The target is a cytoplasmic protein from Bacillaceae.

Target sequence: MTKEKNKNLKVIGEGSYPGGDYEKIKVIGRGEIFEDVCSQETKIIGEYHIKGKATMEHVHVTGKLSIDEELNSNRIKVIGELNVRKSMKANTLDMRGFLNGAGNVELEKMSLKGGFNITELLNVGDLQANLQVAPSKVGEIGGEKIIIKSRSFLKRSYTLEAEVIEGDKIYLEHTTAKIVRGNDIEIGPNCHIDKVEYRSTFTNKEKNSKNILQVNQI

Starting nanobody (VHH), numbered sequentially along the chain: QLQLQESGPGLVKPSETLSLTCTVSGGSIEFMRLNWGWIRQPPGKGLEWIGDIDHRGKTNYNPSLENRVTISVDTSKNQFSLKLSSVTAADTAVYYCARVVVIGGGIRLFDVRGQGTLVTVSS

Predicted structure:
């Protein structure tokens, strides 16, 4: 019986590599892995493109990470851009920049300073987003605590467009949605919502009562 | 740990050229696929992007400044530089060099920057 230790991958400059099991991956420049990859620690400064499935326990990226298949992780920190062409699952995502997800995104905690475009479902226990850099769009957000703010400097503000936002405690700013449903819902400035359905409390901080077409207690 | 340090004259006369150099330590300009650039903050105002240079040597400039700006890189010294010609009092600002992450739509994030250097344009 042969036991092979996990190896490290270090790229300075540019390279394209096979998949497999790595202990540590460090890329300064541009790295490409054309198969499925597993790693314990991954640090990228520049660009990293994985054409297969990625299972990466701890990920730290400054630049761009693109994954053509699914991503499974524990901790992800990105300054820049994260693109996942299929589903994504992790415990934590701490991000400054822009997230593109073509499949479902499942997280325990998401802290974002930037924007996101998630085609289908963002399912997250604790979502804290400060909308910046670009407009955001999502099919559905589901969660326990959902806080969407848009604290842009000077005159620029950024928006979130969603079909459905459902959670336990919800606070929204600069959000357009068809349905917002939850136990405790607070609507801040610059929201446009077709229907709010709340179980316990509802507060509309916007003086214009026409920003919400219908409010029902359920 | 990556560090960026600005150097250059703190006082420049009107109509002359402002010239600054950024020295990068703890990492190589040549191998990082990120941009290197300059931002400034005039007194009492927000940050203004001046321009940056990518790994292929392509420069990108703020359109409002592009006729006066030159950014270059010297990989052998691990430095990049700013020249801003024909300065006026409006160019008085704190100047920062920075590592720049460019994302979709041409949006710039400045993830590491220097401490900044005040450049005053005055006779």
């Amino acid at each position: 019986m042969t036991k092979e230790k996990n190896k490290n991958l270090k790229v300075i400059g540019e390279g394209s590599y096979p998949g497999g099991d790595y202990e540590k991956i460090k890329v300064i420049g541009r790295g490409e892995i054309f198969e499925d990859v597993c790693s314990q620690e991954t640090k990228i400064i520049g660009e990293y493109h994985i054409k297969g499935k990625a299972t990466m326990e701890h990920v730290h990226v400054t630049g761009k990470l693109s994954i053509d298949e699914e991503l499974n992780s524990n901790r992800i920190k990105v300054i820049g851009e994260l693109n996942v062409r299929k589903s994504m699952k992790a415990n934590t995502l701490d991000m400054r920049g822009f997230l593109n997800g073509a499949g479902n995104v499942e997280l325990e905690k998401m802290s974002l300073k930037g924007g996101f475009n998630i085609t289908e479902l963002l399912n997250v226990g604790d979502l804290q987003a400060n909308l910046q850099v670009a407009p955001s769009k999502v099919g559905e957000i589901g969660g326990e605590k959902i806080i969407i703010k848009s604290r842009s400097f000077l005159k620029r503000s950024y928006t979130l467009e969603a079909e459905v936002i459902e959670g336990d405690k919800i606070y929204l700013e600069h959000t357009t949605a068809k349905i917002v449903r939850g136990n405790d819902i607070e609507i801040g400035p610059n929201c446009h919502i077709d229907k709010v359905e709340y179980r316990s409390t509802f507060t509309n901080k916007e003086k214009n009562s026409k920003n919400i077409l219908q409010v029902n207690q359920i | 740990q990556l560090q960026l340090q600005e150097s250059g004259p703190g006082l420049v006369k009107p109509s002359e050229t402002l010239s600054l150099t950024c020295t990068v330590s703890g990492g190589s300009i040549e191998f990082m696929r990120l941009n290197w650039g300059w931002i400034r903050q005039p007194p009492g105002k927000g940050l203004e992007w001046i321009g940056d240079i990518d790994h292929r040597g392509k420069t990108n400039y703020n359109p409002s400044l592009e006729n006066r700006v030159t950014i270059s890189v010297d990989t052998s010294k691990n430095q990049f530089s700013l020249k801003l010609s024909s300065v006026t009092a409006a160019d008085t600002a704190v100047y920062y060099c920075a590592r720049v992450v460019v994302i979709g739509g041409g949006i710039r994030l400045f993830d590491v920057r220097g401490q900044g250097t005040l450049v005053t344009v005055s006779s």

All structures and outcomes here are computed, from predicted complexes assessed at the interface, and none is measured.

## Mutant 1: Met32 to Phe

The edit is Met32 to Phe, in the binder's CDR1. The starting design, which is the first reference, cannot be placed reliably on the target, so Met32 has no contacts to report. Predicted affinity decreases. The mutant's placement is also uncertain, so no contact explains why an aromatic ring fares worse than flexible methionine. Met32 stays.

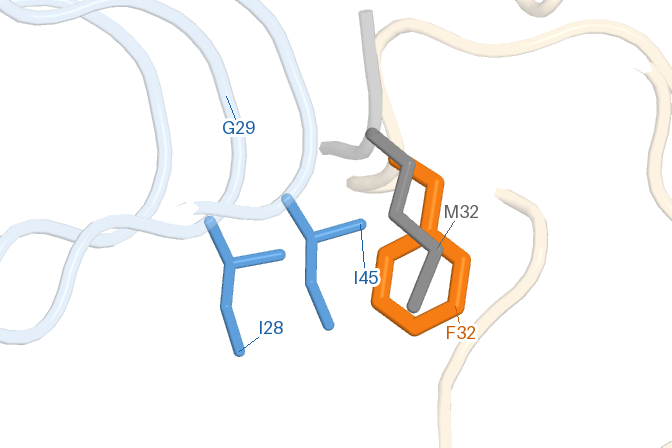
Binder Met32 to Phe, with the old side chain in gray, the new one in orange, and target Ile28, Gly29 and Ile45 in blue. Here and below, any dashes link polar atoms that lie close in one sampled model; the description keeps to bonds found in a majority of the models.

## Mutant 2: Met32 to Arg, Leu109 to Ile

This mutant combines Met32 to Arg in CDR1 with Leu109 to Ile in CDR3, where neither old residue has a dependable partner. The pair is computed to be unfavorable and is dropped. No trustworthy binding mode emerges, and the effect of the added positive charge cannot be separated from that of the altered branching at 109.

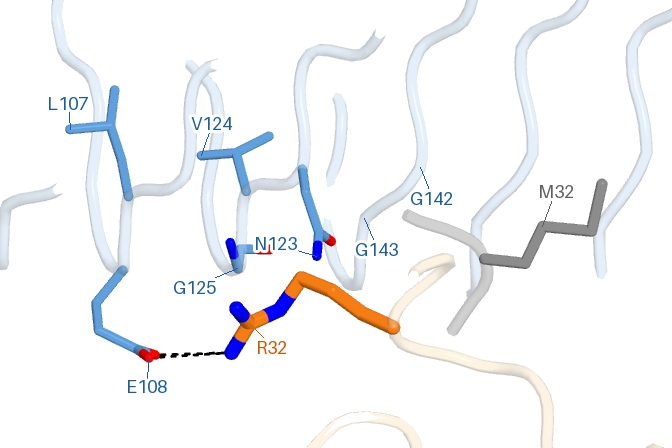
Binder Met32 to Arg, with the old binder laid onto the new pose and target Leu107, Glu108, Asn123, Val124, Gly125, Gly142 and Gly143 drawn.

## Mutant 3: Leu34 to Val, Leu109 to Arg

Two binder leucines without assignable contacts change together: Leu34 to Val in CDR1 and Leu109 to Arg in CDR3. Predicted affinity decreases, so both leucines remain. The complex is still too uncertain to show whether the shorter side chain, the new charge or both are responsible.

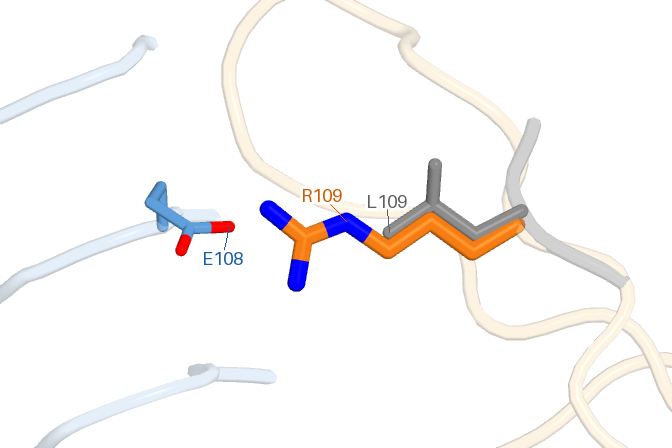
Binder Leu109 to Arg and target Glu108, with the old binder laid onto the new pose.

## Mutant 4: Leu109 to Asp

Leu109 to Asp puts a short acidic side chain in CDR3, in place of a hydrophobic one whose partners are unknown. The edit is computed to be unfavorable. Without a credible docking geometry the cause stays open, and the starting design continues as the reference.

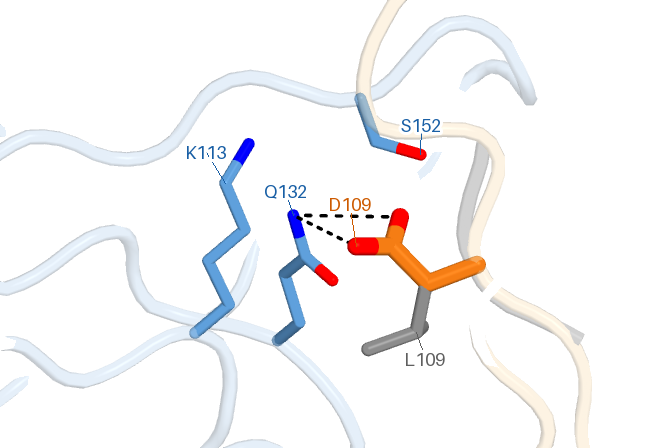
Binder Leu109 to Asp, with the old binder laid onto the new pose and target Lys113, Gln132 and Ser152 drawn.

## Mutant 5: Gly104 to His

Gly104 to His adds a side chain to a CDR3 glycine that has no established contacts. Predicted affinity increases, and this mutant becomes the reference.

The nanobody now takes a definite position, in which His104 makes a backbone hydrogen bond with target Glu81 and rests against target Phe98. Contact between the rings may help seat the loop. Replacing glycine also narrows the conformations open to the backbone, which could favor the hydrogen bond.

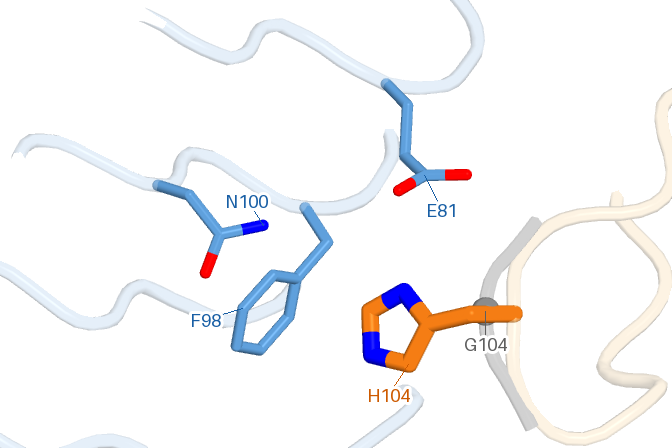
Binder Gly104 to His, shown with target Glu81, Phe98 and Asn100.

## Mutant 6: Met32 to Glu

The edit is Met32 to Glu, at a CDR1 residue that lies against target Ile45 in the reference. The change is computed to be favorable, and Glu32 is carried forward with His104.

Glu32 meets the same isoleucine and gains no salt bridge, so the contacts alone do not explain the improvement. One possibility is that the position is partly exposed, letting glutamate's methylene groups cover Ile45 while its carboxylate stays in water.

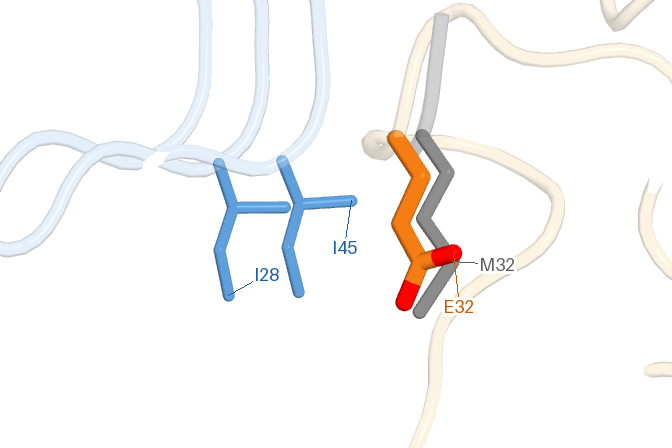
Binder Met32 to Glu, shown with target Ile28 and Ile45.

## Mutant 7: Ile103 to His

Ile103 to His alters a CDR3 residue that sits over target Gly80, Glu81 and Gly97. Predicted affinity decreases sharply, and Ile103 is retained.

With histidine there, the binder can no longer be placed with confidence. Glycines leave the target's backbone open to close approach, and an aliphatic side chain probably fits that surface better than a polar ring that needs hydrogen-bond partners.

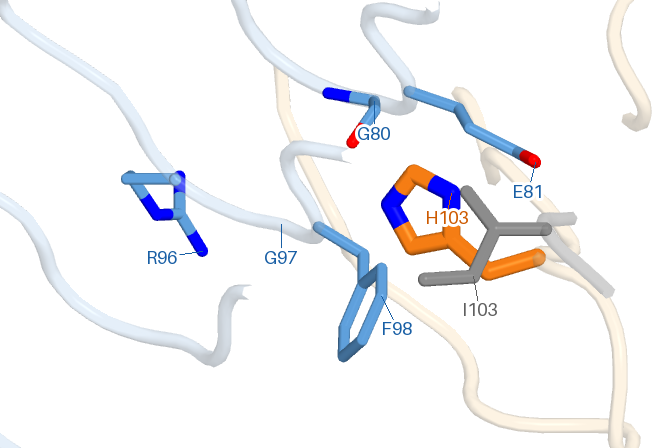
Binder Ile103 to His, with the mutant laid onto the earlier design's pose and target Gly80, Glu81, Arg96, Gly97 and Phe98 drawn.

## Mutant 8: Leu34 to Phe

Leu34 to Phe enlarges a CDR1 side chain that contacts target Ile45. This is computed to be strongly unfavorable, and the reference keeps its leucine.

Phe34 still reaches Ile45 and adds target Gly46 and Thr62, so touching more of the target is no guarantee of a better fit. The rigid ring may crowd this spot or disturb how the neighboring loops sit, although the contacts do not establish that.

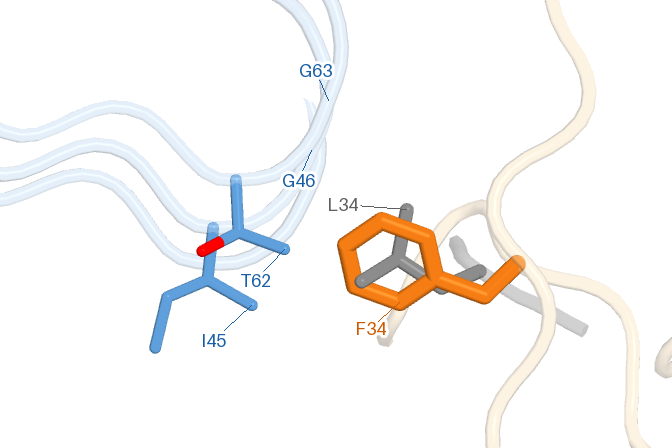
Binder Leu34 to Phe, shown with target Ile45, Gly46, Thr62 and Gly63.

## Mutant 9: Arg33 to Tyr, Ile107 to Ala

The edits are Arg33 to Tyr in CDR1 and Ile107 to Ala in CDR3. Arg33 forms a salt bridge with target Glu14 and lies against target Gly29, while Ile107 contacts target Val133. Predicted affinity increases, and both edits enter the reference.

Tyr33 hydrogen-bonds to Glu14 and spreads across target Glu14, Gly29 and Arg30, and Ala107 still reaches Val133. Elsewhere, binder Ile103 loses its contact with target Glu81, and binder His104 leaves target Phe98. Arg56 in the binder's CDR2 comes near target Arg30, a potentially repulsive pairing. Tyrosine's broad ring and hydroxyl may more than repay the lost salt bridge, but neither edit is tested alone, so the credit belongs to the pair.

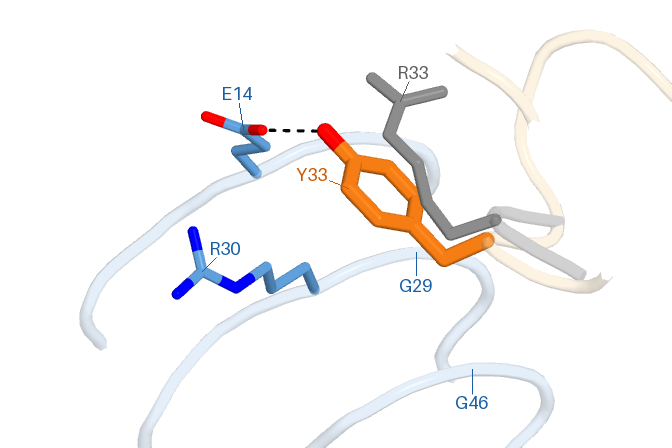
Binder Arg33 to Tyr, shown with target Glu14, Gly29, Arg30 and Gly46.

## Mutant 10: Glu32 to His, Phe110 to Glu

Glu32 to His in CDR1 comes with Phe110 to Glu in CDR3. In the reference, Glu32 now rests on both Ile28 and Ile45 of the target, and Phe110 only grazes target Arg96. The result is a large decrease in predicted affinity, and neither edit is kept.

His32 holds on to Ile45 but loses Ile28, and Glu110 makes a backbone hydrogen bond with Arg96. Binder Tyr33 gains contact with target Gly13 but gives up its hydrogen bond to Glu14, while binder Ile103 picks up target Val133. A less well seated CDR1 is a plausible cause, though removing the ring at 110 could also unsettle CDR3.

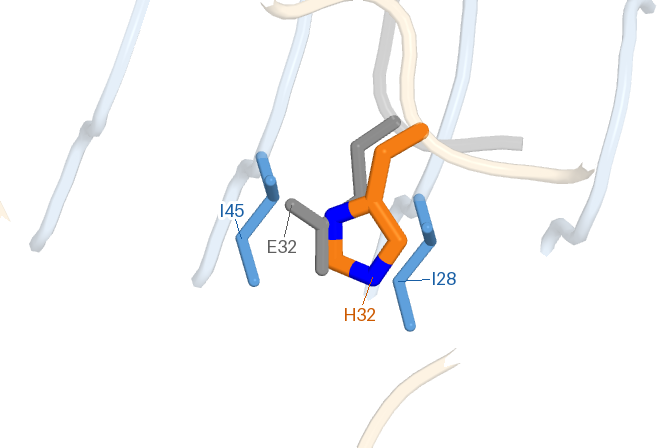
Binder Glu32 to His, shown with target Ile28 and Ile45.

## Mutant 11: Leu34 to Ser

Leu34 to Ser puts a small polar group in place of the CDR1 leucine, which now leans on target Thr62. The edit is computed to be highly unfavorable, so Leu34 stays.

The mutant has no reliable position on the target. Taken with the phenylalanine result, this suggests that position 34 needs a hydrophobic side chain of moderate size, either to meet the target or to support the binder's own loops.

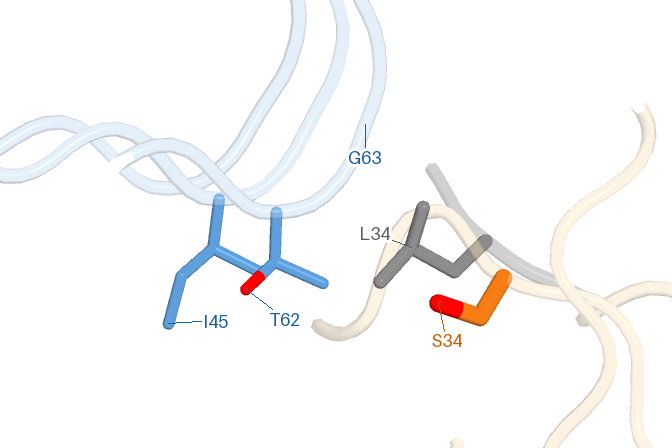
Binder Leu34 to Ser, shown with target Ile45, Thr62 and Gly63.

## Mutant 12: Phe31 to Leu, Glu32 to Ser

Phe31 to Leu and Glu32 to Ser shrink adjacent CDR1 residues. Phe31 contacts target Ile12 and shares a backbone-to-backbone hydrogen bond with target Gly29, while Glu32 covers target Ile28 and Ile45. Predicted affinity decreases, and the reference stands.

Leu31 merely brushes Ile28, and Ser32 finds no lasting partner. Binder Ile103 gains target Val133, and binder Arg56 moves away from target Arg30. The loss of CDR1 contacts probably outweighs those shifts, but each edit's share is unknown.

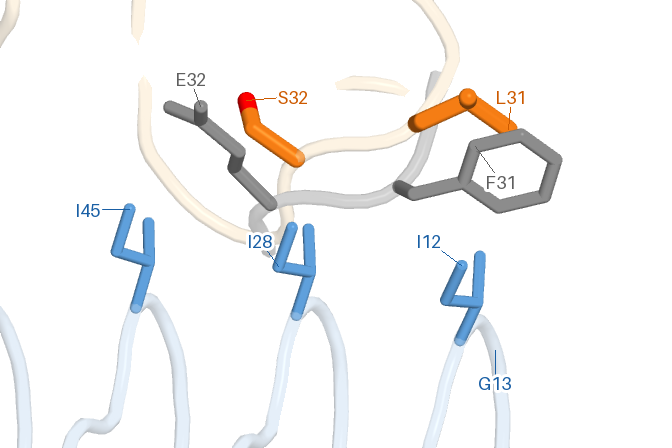
Binder Phe31 to Leu and Glu32 to Ser, shown with target Ile12, Gly13, Ile28 and Ile45.

## Mutant 13: Glu32 to Leu

Glu32 to Leu places a hydrophobic side chain where the binder's glutamate meets target Ile28 and Ile45. Predicted affinity decreases by a wide margin, and Glu32 is retained.

Leu32 makes only glancing contact with the two isoleucines. Binder Phe31 also loses target Ile12, although binder Ile103 gains target Val133. Leucine branches closer to the backbone than glutamate or methionine, and may fit poorly enough to displace its neighbor. Hydrophobicity alone does not appear to satisfy this position.

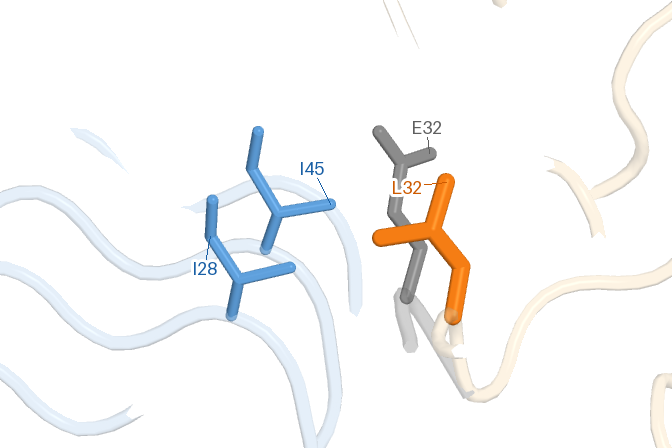
Binder Glu32 to Leu, shown with target Ile28 and Ile45.

## Mutant 14: Ala107 to Phe

Ala107 to Phe adds a ring to the CDR3 residue that touches target Val133. Predicted affinity is essentially unchanged, and the reference keeps Ala107.

Phe107 contacts the same valine. Binder Ile103 also reaches Val133, binder His104 regains target Phe98, and binder Arg56 is no longer near target Arg30. These changes look helpful, and the contacts do not explain why they bring no net gain. Position 107 seems tolerant of size.

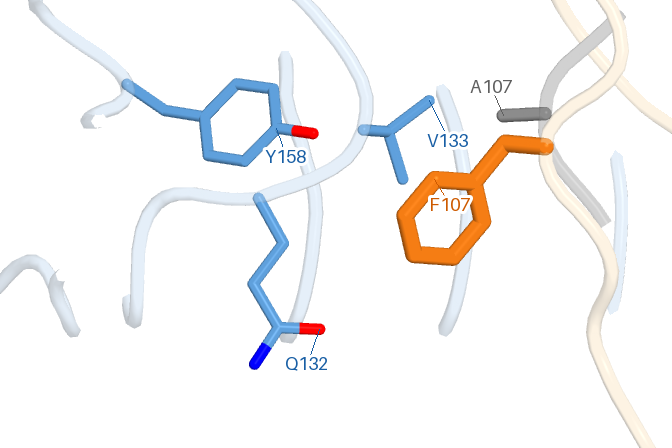
Binder Ala107 to Phe, shown with target Gln132, Val133 and Tyr158.

## The resulting design

The best design overall is mutant 9, which carries Met32 to Glu, Arg33 to Tyr, Gly104 to His and Ile107 to Ala. Its predicted affinity is far higher than that of the start, though its interface is modelled with only moderate confidence.

Final sequence: QLQLQESGPGLVKPSETLSLTCTVSGGSIEFEYLNWGWIRQPPGKGLEWIGDIDHRGKTNYNPSLENRVTISVDTSKNQFSLKLSSVTAADTAVYYCARVVVIHGGARLFDVRGQGTLVTVSS

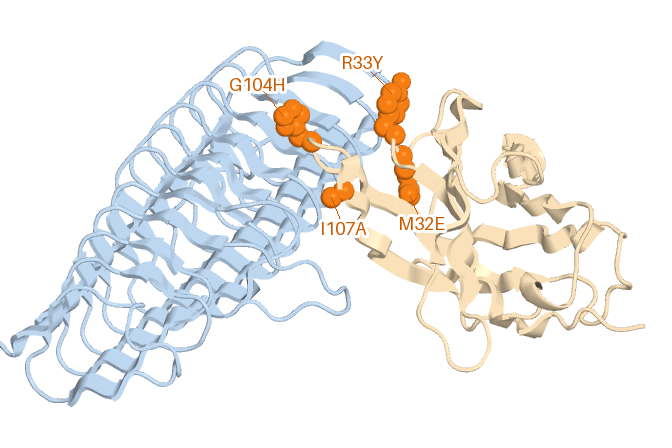
The whole final complex, with the target in pale blue, the binder in pale orange, and side chains that differ from the start as orange spheres.

## What the target wants from a binder

The predictions favor a binder that lays CDR1 and CDR3 across the target's strand isoleucines and neighboring loop glycines. In CDR1, the preferred arrangement has Phe31 on target Ile12, with its backbone bonded to target Gly29, and Glu32 across target Ile28 and Ile45. Glutamate is the best residue tried at 32, with single edits placing it above both methionine and leucine. Tyr33, favored jointly with Ala107, offers a ring to target Gly29 and Arg30 and a hydrogen bond to target Glu14. Position 34 does best with the mid-sized, hydrophobic leucine, beside target Thr62.

In CDR3, the predictions favor aliphatic Ile103 over target Gly80 and Gly97, and histidine over glycine at 104, with a backbone hydrogen bond to target Glu81. Binder Val101 and Asp111 both contact target Ile79, but no edit tests them. Position 107 accepts alanine or phenylalanine about equally. The closeness of binder Arg56 to target Arg30 is likewise never tested alone, and none of the mutants that relieve it improves on the reference.

The clearest things to avoid, on these predictions, are phenylalanine or serine at binder position 34, histidine at 103 and leucine at 32. Every mutant that replaces binder Leu109 or Phe110 also fares worse, though that evidence comes from uncertain complexes or paired edits. Overall, the computed results favor side chains that fit their sites over added bulk or hydrophobicity.